# Mutating a nanobody against a Nocardia SnoaL-like protein

The starting design is a 122-residue nanobody that rests all three CDRs on the strands and neighbouring loops of a SnoaL-like domain-containing protein from Nocardia. Every structure and binding outcome here is computed, not measured.

Target: MGTTPIEPRALTEREIGVVTRLLSAGAAGSADYLAQIPSARIIATWGAGSPSVDVVVSAASATASGVTDGIFASGGVTDRAGAPIGEVMLWVEHGRLSAIEYAWYTDARPTSLPDPAQIEV

Starting nanobody: QVQLQESGGGLVQAGGSLRLSCAASGNISNIRFMGWYRQAPGKEREFVASINPLGRTLYADSVKGRFTISRDNAKNTVYLQMNSLKPEDTAVYYCAVIERGQSGRVDSAKYWGQGTQVTVSS

Folding the sequences together gives this model.
Amino acid sequence: MGTTPIEPRALTEREIGVVTRLLSAGAAGSADYLAQIPSARIIATWGAGSPSVDVVVSAASATASGVTDGIFASGGVTDRAGAPIGEVMLWVEHGRLSAIEYAWYTDARPTSLPDPAQIEV
Amino acid sequence: QVQLQESGGGLVQAGGSLRLSCAASGNISNIRFMGWYRQAPGKEREFVASINPLGRTLYADSVKGRFTISRDNAKNTVYLQMNSLKPEDTAVYYCAVIERGQSGRVDSAKYWGQGTQVTVSS
């Protein structure tokens, strides 16, 4: 699956909300990842118009003391009727945030990350 | 590359139980979801259950409460415990894997097992 590079930018309010919601589950290392958010930058999308994105964190930011690269946190996404419509995941590599992924169950690809209130951690 | 090896299908009377297994091997570090789908004759393949690396599960409404998906991380294996089986559960059951970087629909699995037949007699 290809990525679409973009001009590096800070996380949007929605992106910050989703990451913060996922980290609220409190797994060990969450506080370190929260501290990385101000220096984090989005550098690519997972295809044009995709809400899933690649993240880089400044080398000056402290790394999280993690043991395993991969999915650090995830949450189920429901619509207003409570039906499951997807899952969001926070990826990490070498103790740094590396991606925000939204997987969907609906017929159409979503064009934005879900409202953090729709995420069940 | 991910290779999937399914087992555990068979013939069982209504009300009975079966346990399906799916062992994954190869480049497994990027697995996002492992799950089960099924296809009955003349019907489209449908989602049954999935589990992510952190143990978060999702079930189709038609199986909720009767089927349980689980994983054994040491063996890179997922299981589907099927209880209270009904004739309408008769289908070929497929193990599937979605990796990081694939399109995000759950039914866009990249790797599929060969399928295992489950037949529930009345």

Numbering is sequential along each chain, with no antibody scheme applied. In CDR1, Arg32 and Phe33 cover target Met89 and Ala103. CDR2 stretches from target Ile71, past Ser74 and Glu87, to Pro84 and Tyr105. In CDR3, Arg100 lies against target Trp46 and Trp91, Gly104 makes a backbone hydrogen bond with target Trp104, and Arg105 forms a salt bridge with target Asp107.

Each mutant is built on, and compared with, the best design so far, which I call the incumbent.

## 1. R32S

Binder Arg32 lies across target Met89, Glu101 and Ala103, forming a salt bridge with the glutamate. If R32S goes ahead, the incumbent is predicted to be outperformed.

Ser32 hydrogen-bonds to the same glutamate, while binder Arg56 gains contact with target Gly76 and binder Arg100 bonds to target Ser98. A small polar residue may satisfy the acid while letting the other loops settle closer. R32S is carried forward.

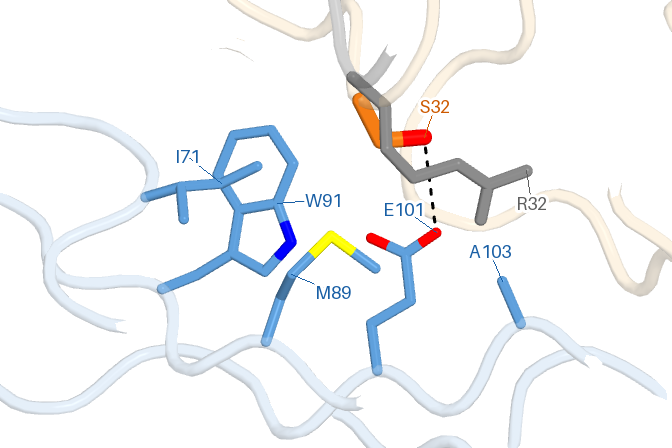
R32S near target Met89, Glu101 and Ala103, with the old side chain in gray, the new one in orange and target residues in blue. These views use one predicted model apiece and draw its polar contacts as dashes; the discussion ignores those that don't recur across predictions.

## 2. R56H and G101D

Binder Arg56 rests on target Gly75 and Gly76, pairs with Glu87 and bonds to the backbone of Glu120. Binder Gly101 only grazes the target's N-terminus and Trp46. Once both mutations are made, the modelled interaction is severely undermined.

No reliable binding arrangement emerges, so there are no new contacts to inspect. Removing a positive charge and adding a negative one plausibly suits this acidic surface poorly. The incumbent stays.

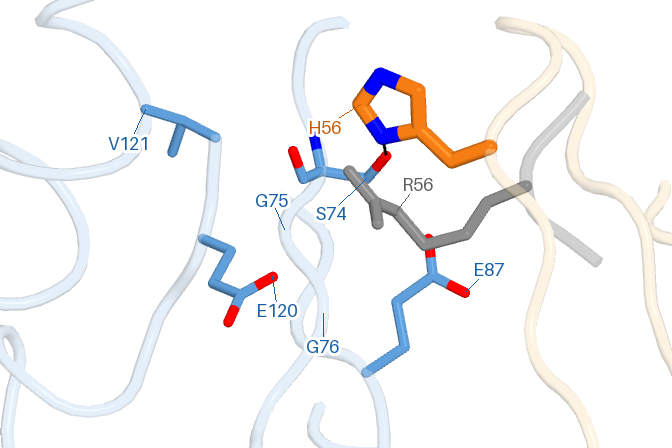
R56H beside target Gly75, Gly76, Glu87 and Glu120.

## 3. N52M and L54N

In CDR2, Asn52 hydrogen-bonds to target Ser74 and Glu87, and Leu54 sits against target Ile71 and Ala73. This mutant's predicted engagement with the target fades.

Met52 touches target Glu87 and Met89 without the old hydrogen bonds, while Asn54 trades its hydrophobic contacts for a bond to target Ser74. The polar and nonpolar side chains have effectively changed places, and either mismatch could be responsible. Neither is kept.

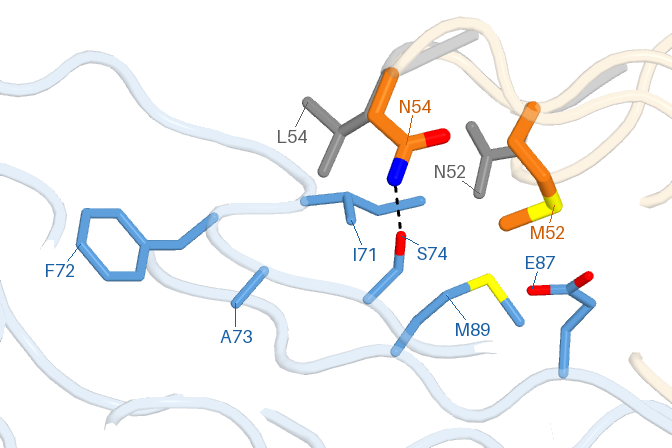
N52M and L54N among target Ile71, Ala73, Ser74, Glu87 and Met89.

## 4. I31L and L54V

Binder Ile31, in CDR1, just brushes target Trp91, while binder Leu54 covers target Ile71 and Ala73. If these mutations go ahead, the incumbent is expected to remain the better binder.

Leu31 stays peripheral, Val54 hardly reaches the target, and binder Arg56 loses target Gly76. Valine may be too short for this hydrophobic patch, though I31L could share the blame.

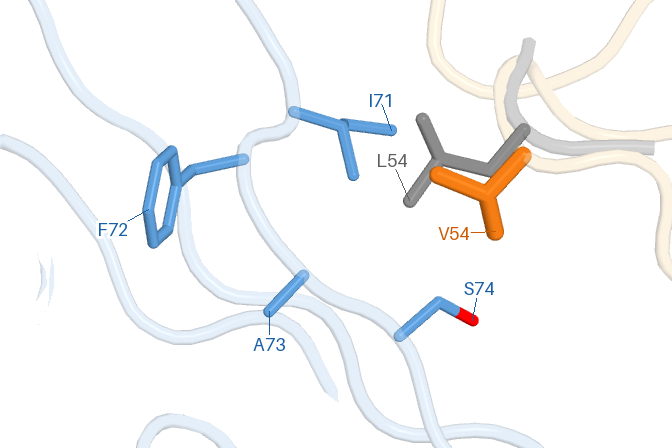
L54V next to target Ile71, Phe72, Ala73 and Ser74.

## 5. P53D and S103D

Pro53 in CDR2 leans on target Ile71, and Ser103 in CDR3 makes only glancing contacts, including target Trp46 and Trp104. Once both become aspartate, the predicted interaction is greatly weakened.

The nanobody adopts a different pose, in which neither aspartate finds a lasting partner. Extra negative charge near an acidic target and the loss of proline's nonpolar contact are both plausible causes. The pair is dropped.

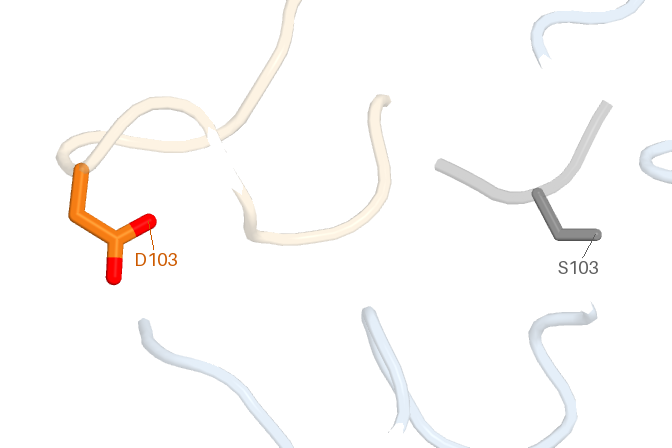
S103D with the old binder laid onto the new pose, and no target residue near enough to draw.

## 6. Q102N and G104F

In the incumbent's CDR3, Gln102 skims target Met1 and Trp46, and Gly104 skims target Ala103 and Trp104. This mutant's computed engagement remains about steady.

Phe104 meets target Tyr105, while Asn102 stays marginal. The loop gains contacts with target Glu101 and, through binder Ser103, target Trp104. However, binder Arg100 lets go of target Ser98, and binder Arg105 leaves target Trp104. The gains and losses seem to cancel, and the incumbent stays.

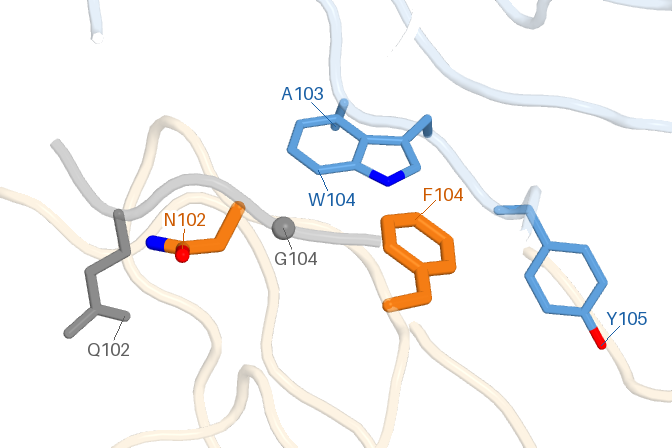
G104F and Q102N near target Ala103, Trp104 and Tyr105, with the old binder laid onto the new pose.

## 7. L58N

Leu58, at the end of CDR2, rests against target Tyr105. If L58N goes ahead, the incumbent is predicted to be roughly matched.

Asn58 touches the same ring. The two side chains are similar in size, so this spot apparently does not demand a hydrophobic one. The mutation is not adopted here.

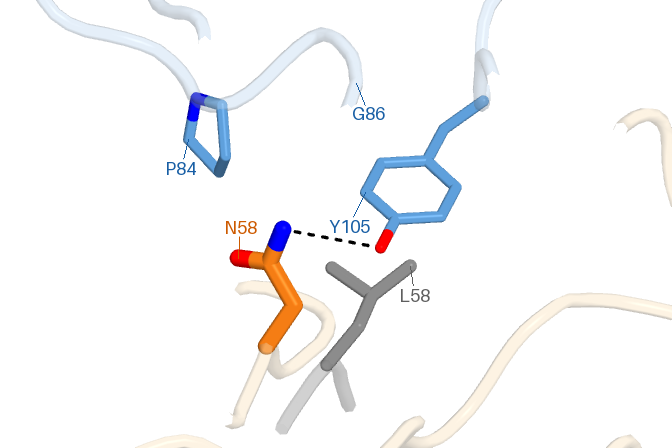
L58N beside target Pro84, Gly86 and Tyr105.

## 8. N52E and R56L

Binder Asn52 bonds to target Ser74 and Glu87, and binder Arg56 engages that glutamate and the target's Glu120 backbone. Once both are replaced, the modelled interaction is undermined.

Glu52 keeps only the bond to target Ser74. Leu56 lies against target Ser74, Gly75 and Glu87 but cannot supply arginine's polar links. Placing an acid near target Glu87 while removing its positive partner is probably unfavourable. Both mutations are discarded.

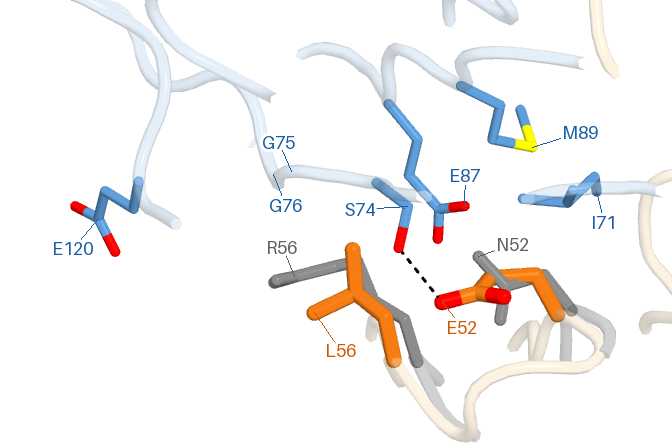
R56L and N52E around target Ser74, Gly75, Glu87 and Glu120.

## 9. R100L

Arg100 in CDR3 lies against target Trp46 and Trp91, forms a salt bridge with Asp54 and hydrogen-bonds to Ser98. The R100L mutant's engagement is predicted to fade.

Leu100 settles on target Met89 and Glu101 instead, and the pose shifts. Binder Ile31 and framework Phe47 gain contacts, but binder Ser32 loses its hydrogen bond and binder Arg56 loses some packing. Arginine's long reach and flat, charged tip suit tryptophan rings and may hold the nanobody in register. Arg100 stays.

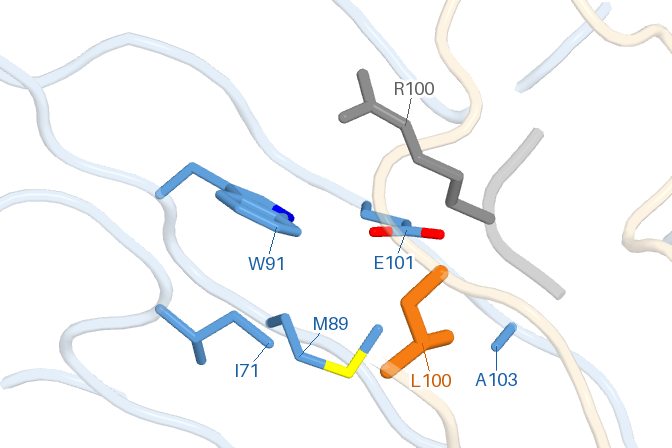
R100L near target Met89, Trp91 and Glu101, with the old binder laid onto the new pose.

## 10. N30Y and V106P

Asn30 in CDR1 scarcely reaches target Trp91. Val106 in CDR3 shares a backbone hydrogen bond with target Trp104 and touches target Tyr105. If both mutations go ahead, the incumbent is expected to be outperformed.

Tyr30 now lies against target Trp91. Pro106 has no persistent contact, but binder Gly101, Ser103 and Arg105 pick up target Glu101, Trp104 and Tyr105, respectively. Binder Arg100 gives up target Asp54 and Ser98. The benefit could come from the aromatic contact, a proline-shaped CDR3, or both. The pair is carried forward.

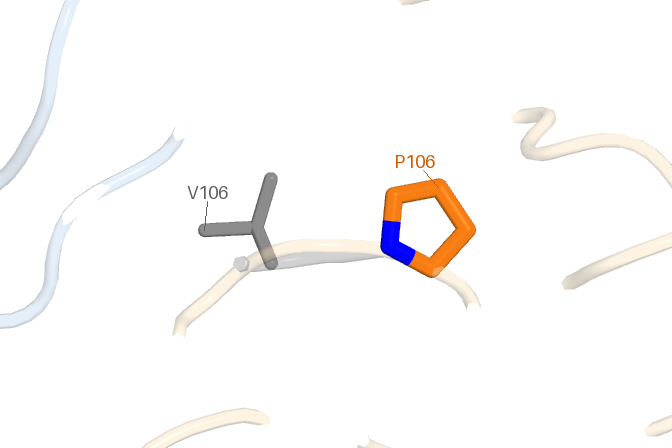
V106P with the old binder laid onto the new pose, and no target residue within drawing range.

## 11. R56Y and G101F

Binder Arg56 runs along target Gly75, Gly76 and Glu87, and the backbone of binder Gly101 now bonds to target Glu101. Once both turn aromatic, the predicted interaction is badly undermined.

The complex is too uncertain for its contacts to explain why. Tyrosine lacks arginine's charge, and phenylalanine may not fit where glycine approaches the target. Neither is kept.

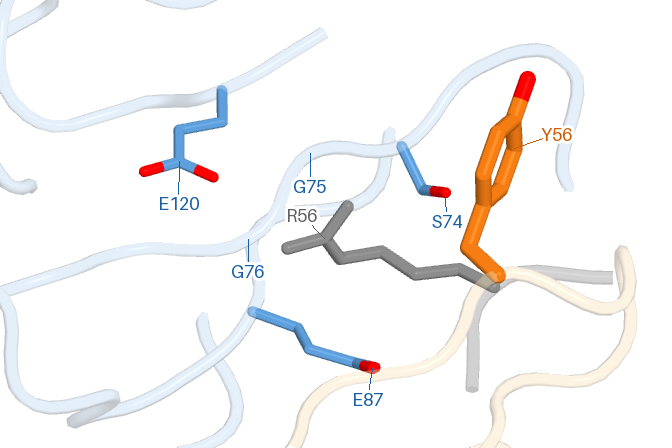
R56Y beside target Ser74, Gly75, Gly76, Glu87 and Glu120.

## 12. G104Y

Binder Gly104 is hydrogen-bonded to target Trp104, backbone to backbone. The G104Y mutant's modelled engagement fades.

Tyr104 keeps that bond, adds one to target Glu87 and touches target Ala103 and Tyr105. Meanwhile, binder Arg56 loses target Gly76, and binder Arg105 loses target Tyr105. The large ring may crowd its neighbours, which is a reason to look beyond the mutated residue's own contacts. The incumbent stays.

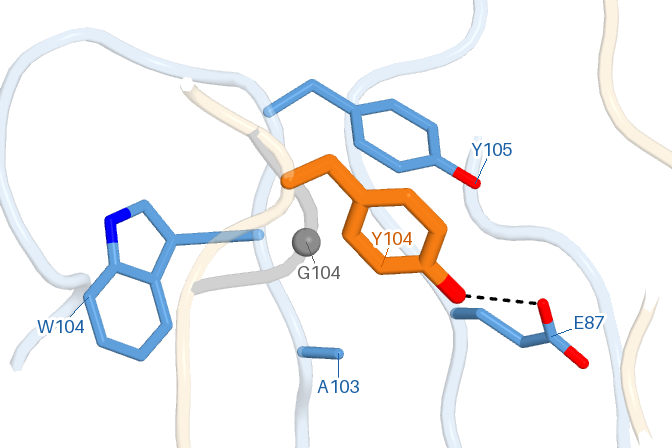
G104Y among target Glu87, Ala103, Trp104 and Tyr105.

## 13. L58N and G104V

Binder Leu58 touches target Pro84 and Tyr105, and binder Gly104 has its backbone bond to target Trp104. If these mutations go ahead, the incumbent is predicted to be outperformed by a wide margin.

Val104 preserves the backbone bond, and both new side chains meet target Tyr105, which binder Arg105 releases. Binder Arg56 gains a hydrogen bond to target Ser74.

Compact, beta-branched valine may favour an extended backbone while adding contact without an aromatic ring's bulk. L58N alone is neutral in mutant 7, which points toward valine, but that background differs and the two may cooperate. Both are carried forward.

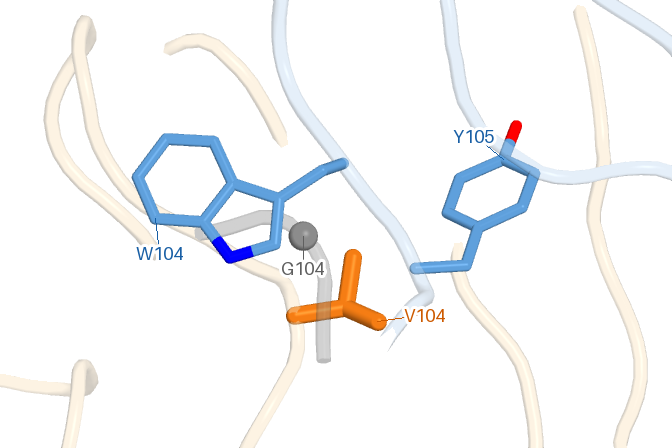
G104V next to target Trp104 and Tyr105.

## 14. S29T and Y30F

In CDR1, Ser29 lightly brushes target Trp91 while Tyr30 lies against it. Once both mutations are made, the computed interaction is essentially preserved.

Thr29 remains peripheral and Phe30 keeps the ring contact, suggesting that tyrosine's hydroxyl contributes little. The incumbent is retained.

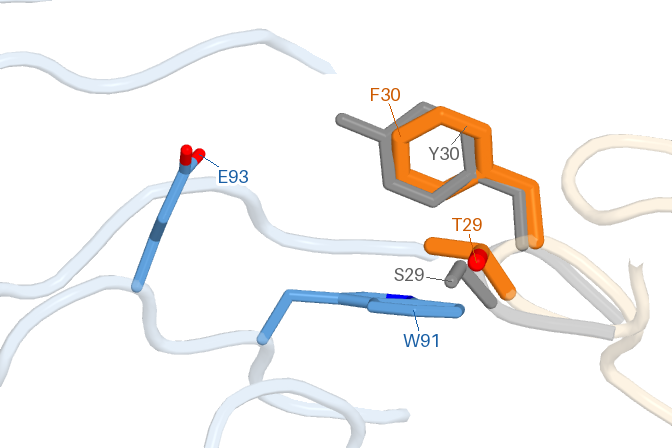
Y30F and S29T near target Trp91 and Glu93.

## 15. R56D and Q102W

Binder Arg56 hydrogen-bonds to target Ser74 and the Glu120 backbone, and lies over target Gly75, Gly76 and Glu87. Binder Gln102 has only faint contacts, including target Trp104. This mutant's predicted engagement fades sharply.

No dependable placement is found for the nanobody. Aspartate would be short of arginine's reach and could repel target Glu87, although the bulky tryptophan may also interfere. Both are dropped.

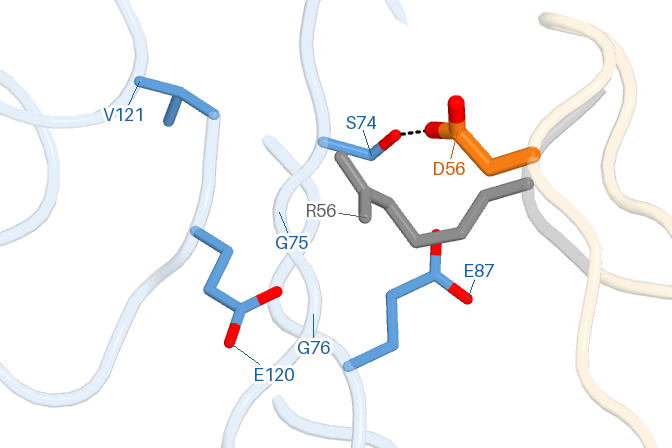
R56D beside target Ser74, Gly75, Glu87 and Glu120.

## 16. G101A and S103P

In CDR3, the Gly101 backbone bonds to target Glu101, and Ser103 rests on target Trp104. If both mutations go ahead, the incumbent is expected to be the far better binder.

Both contacts survive, Ala101 adds target Trp46, and binder Arg100 regains its salt bridge with target Asp54, so the contacts do not explain the result. Both mutations restrict the backbone, making loop strain one possibility. Neither is kept.

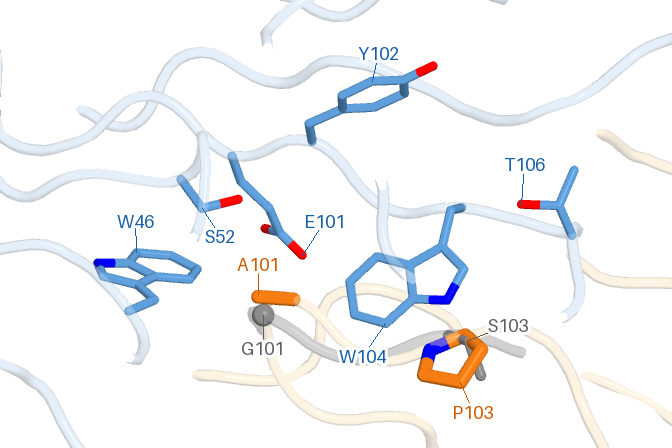
G101A and S103P near target Trp46, Glu101 and Trp104.

## The final design and what the target wants

The best design is mutant 13, which carries N30Y, R32S, L58N, G104V and V106P. It is predicted to bind far better than the start, with a confidently modelled interface.

Final nanobody: QVQLQESGGGLVQAGGSLRLSCAASGNISYISFMGWYRQAPGKEREFVASINPLGRTNYADSVKGRFTISRDNAKNTVYLQMNSLKPEDTAVYYCAVIERGQSVRPDSAKYWGQGTQVTVSS

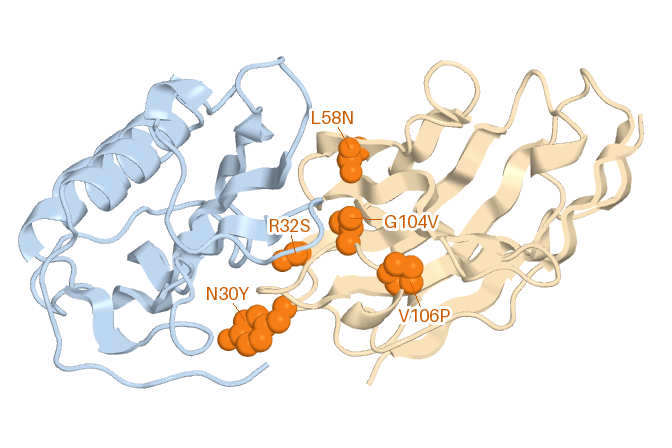
The whole final complex, with the target in pale blue, the binder in pale orange and side chains that differ from the start as orange spheres.

In CDR1, the predictions favour an aromatic ring at position 30 against target Trp91, and a small hydrogen-bonding residue at 32 facing target Glu101. Binder Phe33 covers target Glu87, Met89 and Ala103, though it is never varied.

In CDR2, they favour nonpolar Pro53 and Leu54 on the patch around target Ile71, with Asn52 and Arg56 serving target Ser74 and Glu87. Every mutant lacking binder Arg56 fares worse, although each carries a second mutation. Position 58 accepts leucine or asparagine.

In CDR3, they favour Arg100 against the target's tryptophans, glycine at 101, serine at 103, and Arg105 paired with target Asp107. Compact Val104 joins Asn58 at target Tyr105, while binder Pro106 may help shape the loop.

The predictions argue against new acids facing this acidic surface, against reversing CDR2's polar and nonpolar pattern, and against stiffening binder positions 101 and 103 together. Aromatic bulk at binder position 104 adds contacts but no predicted gain in binding.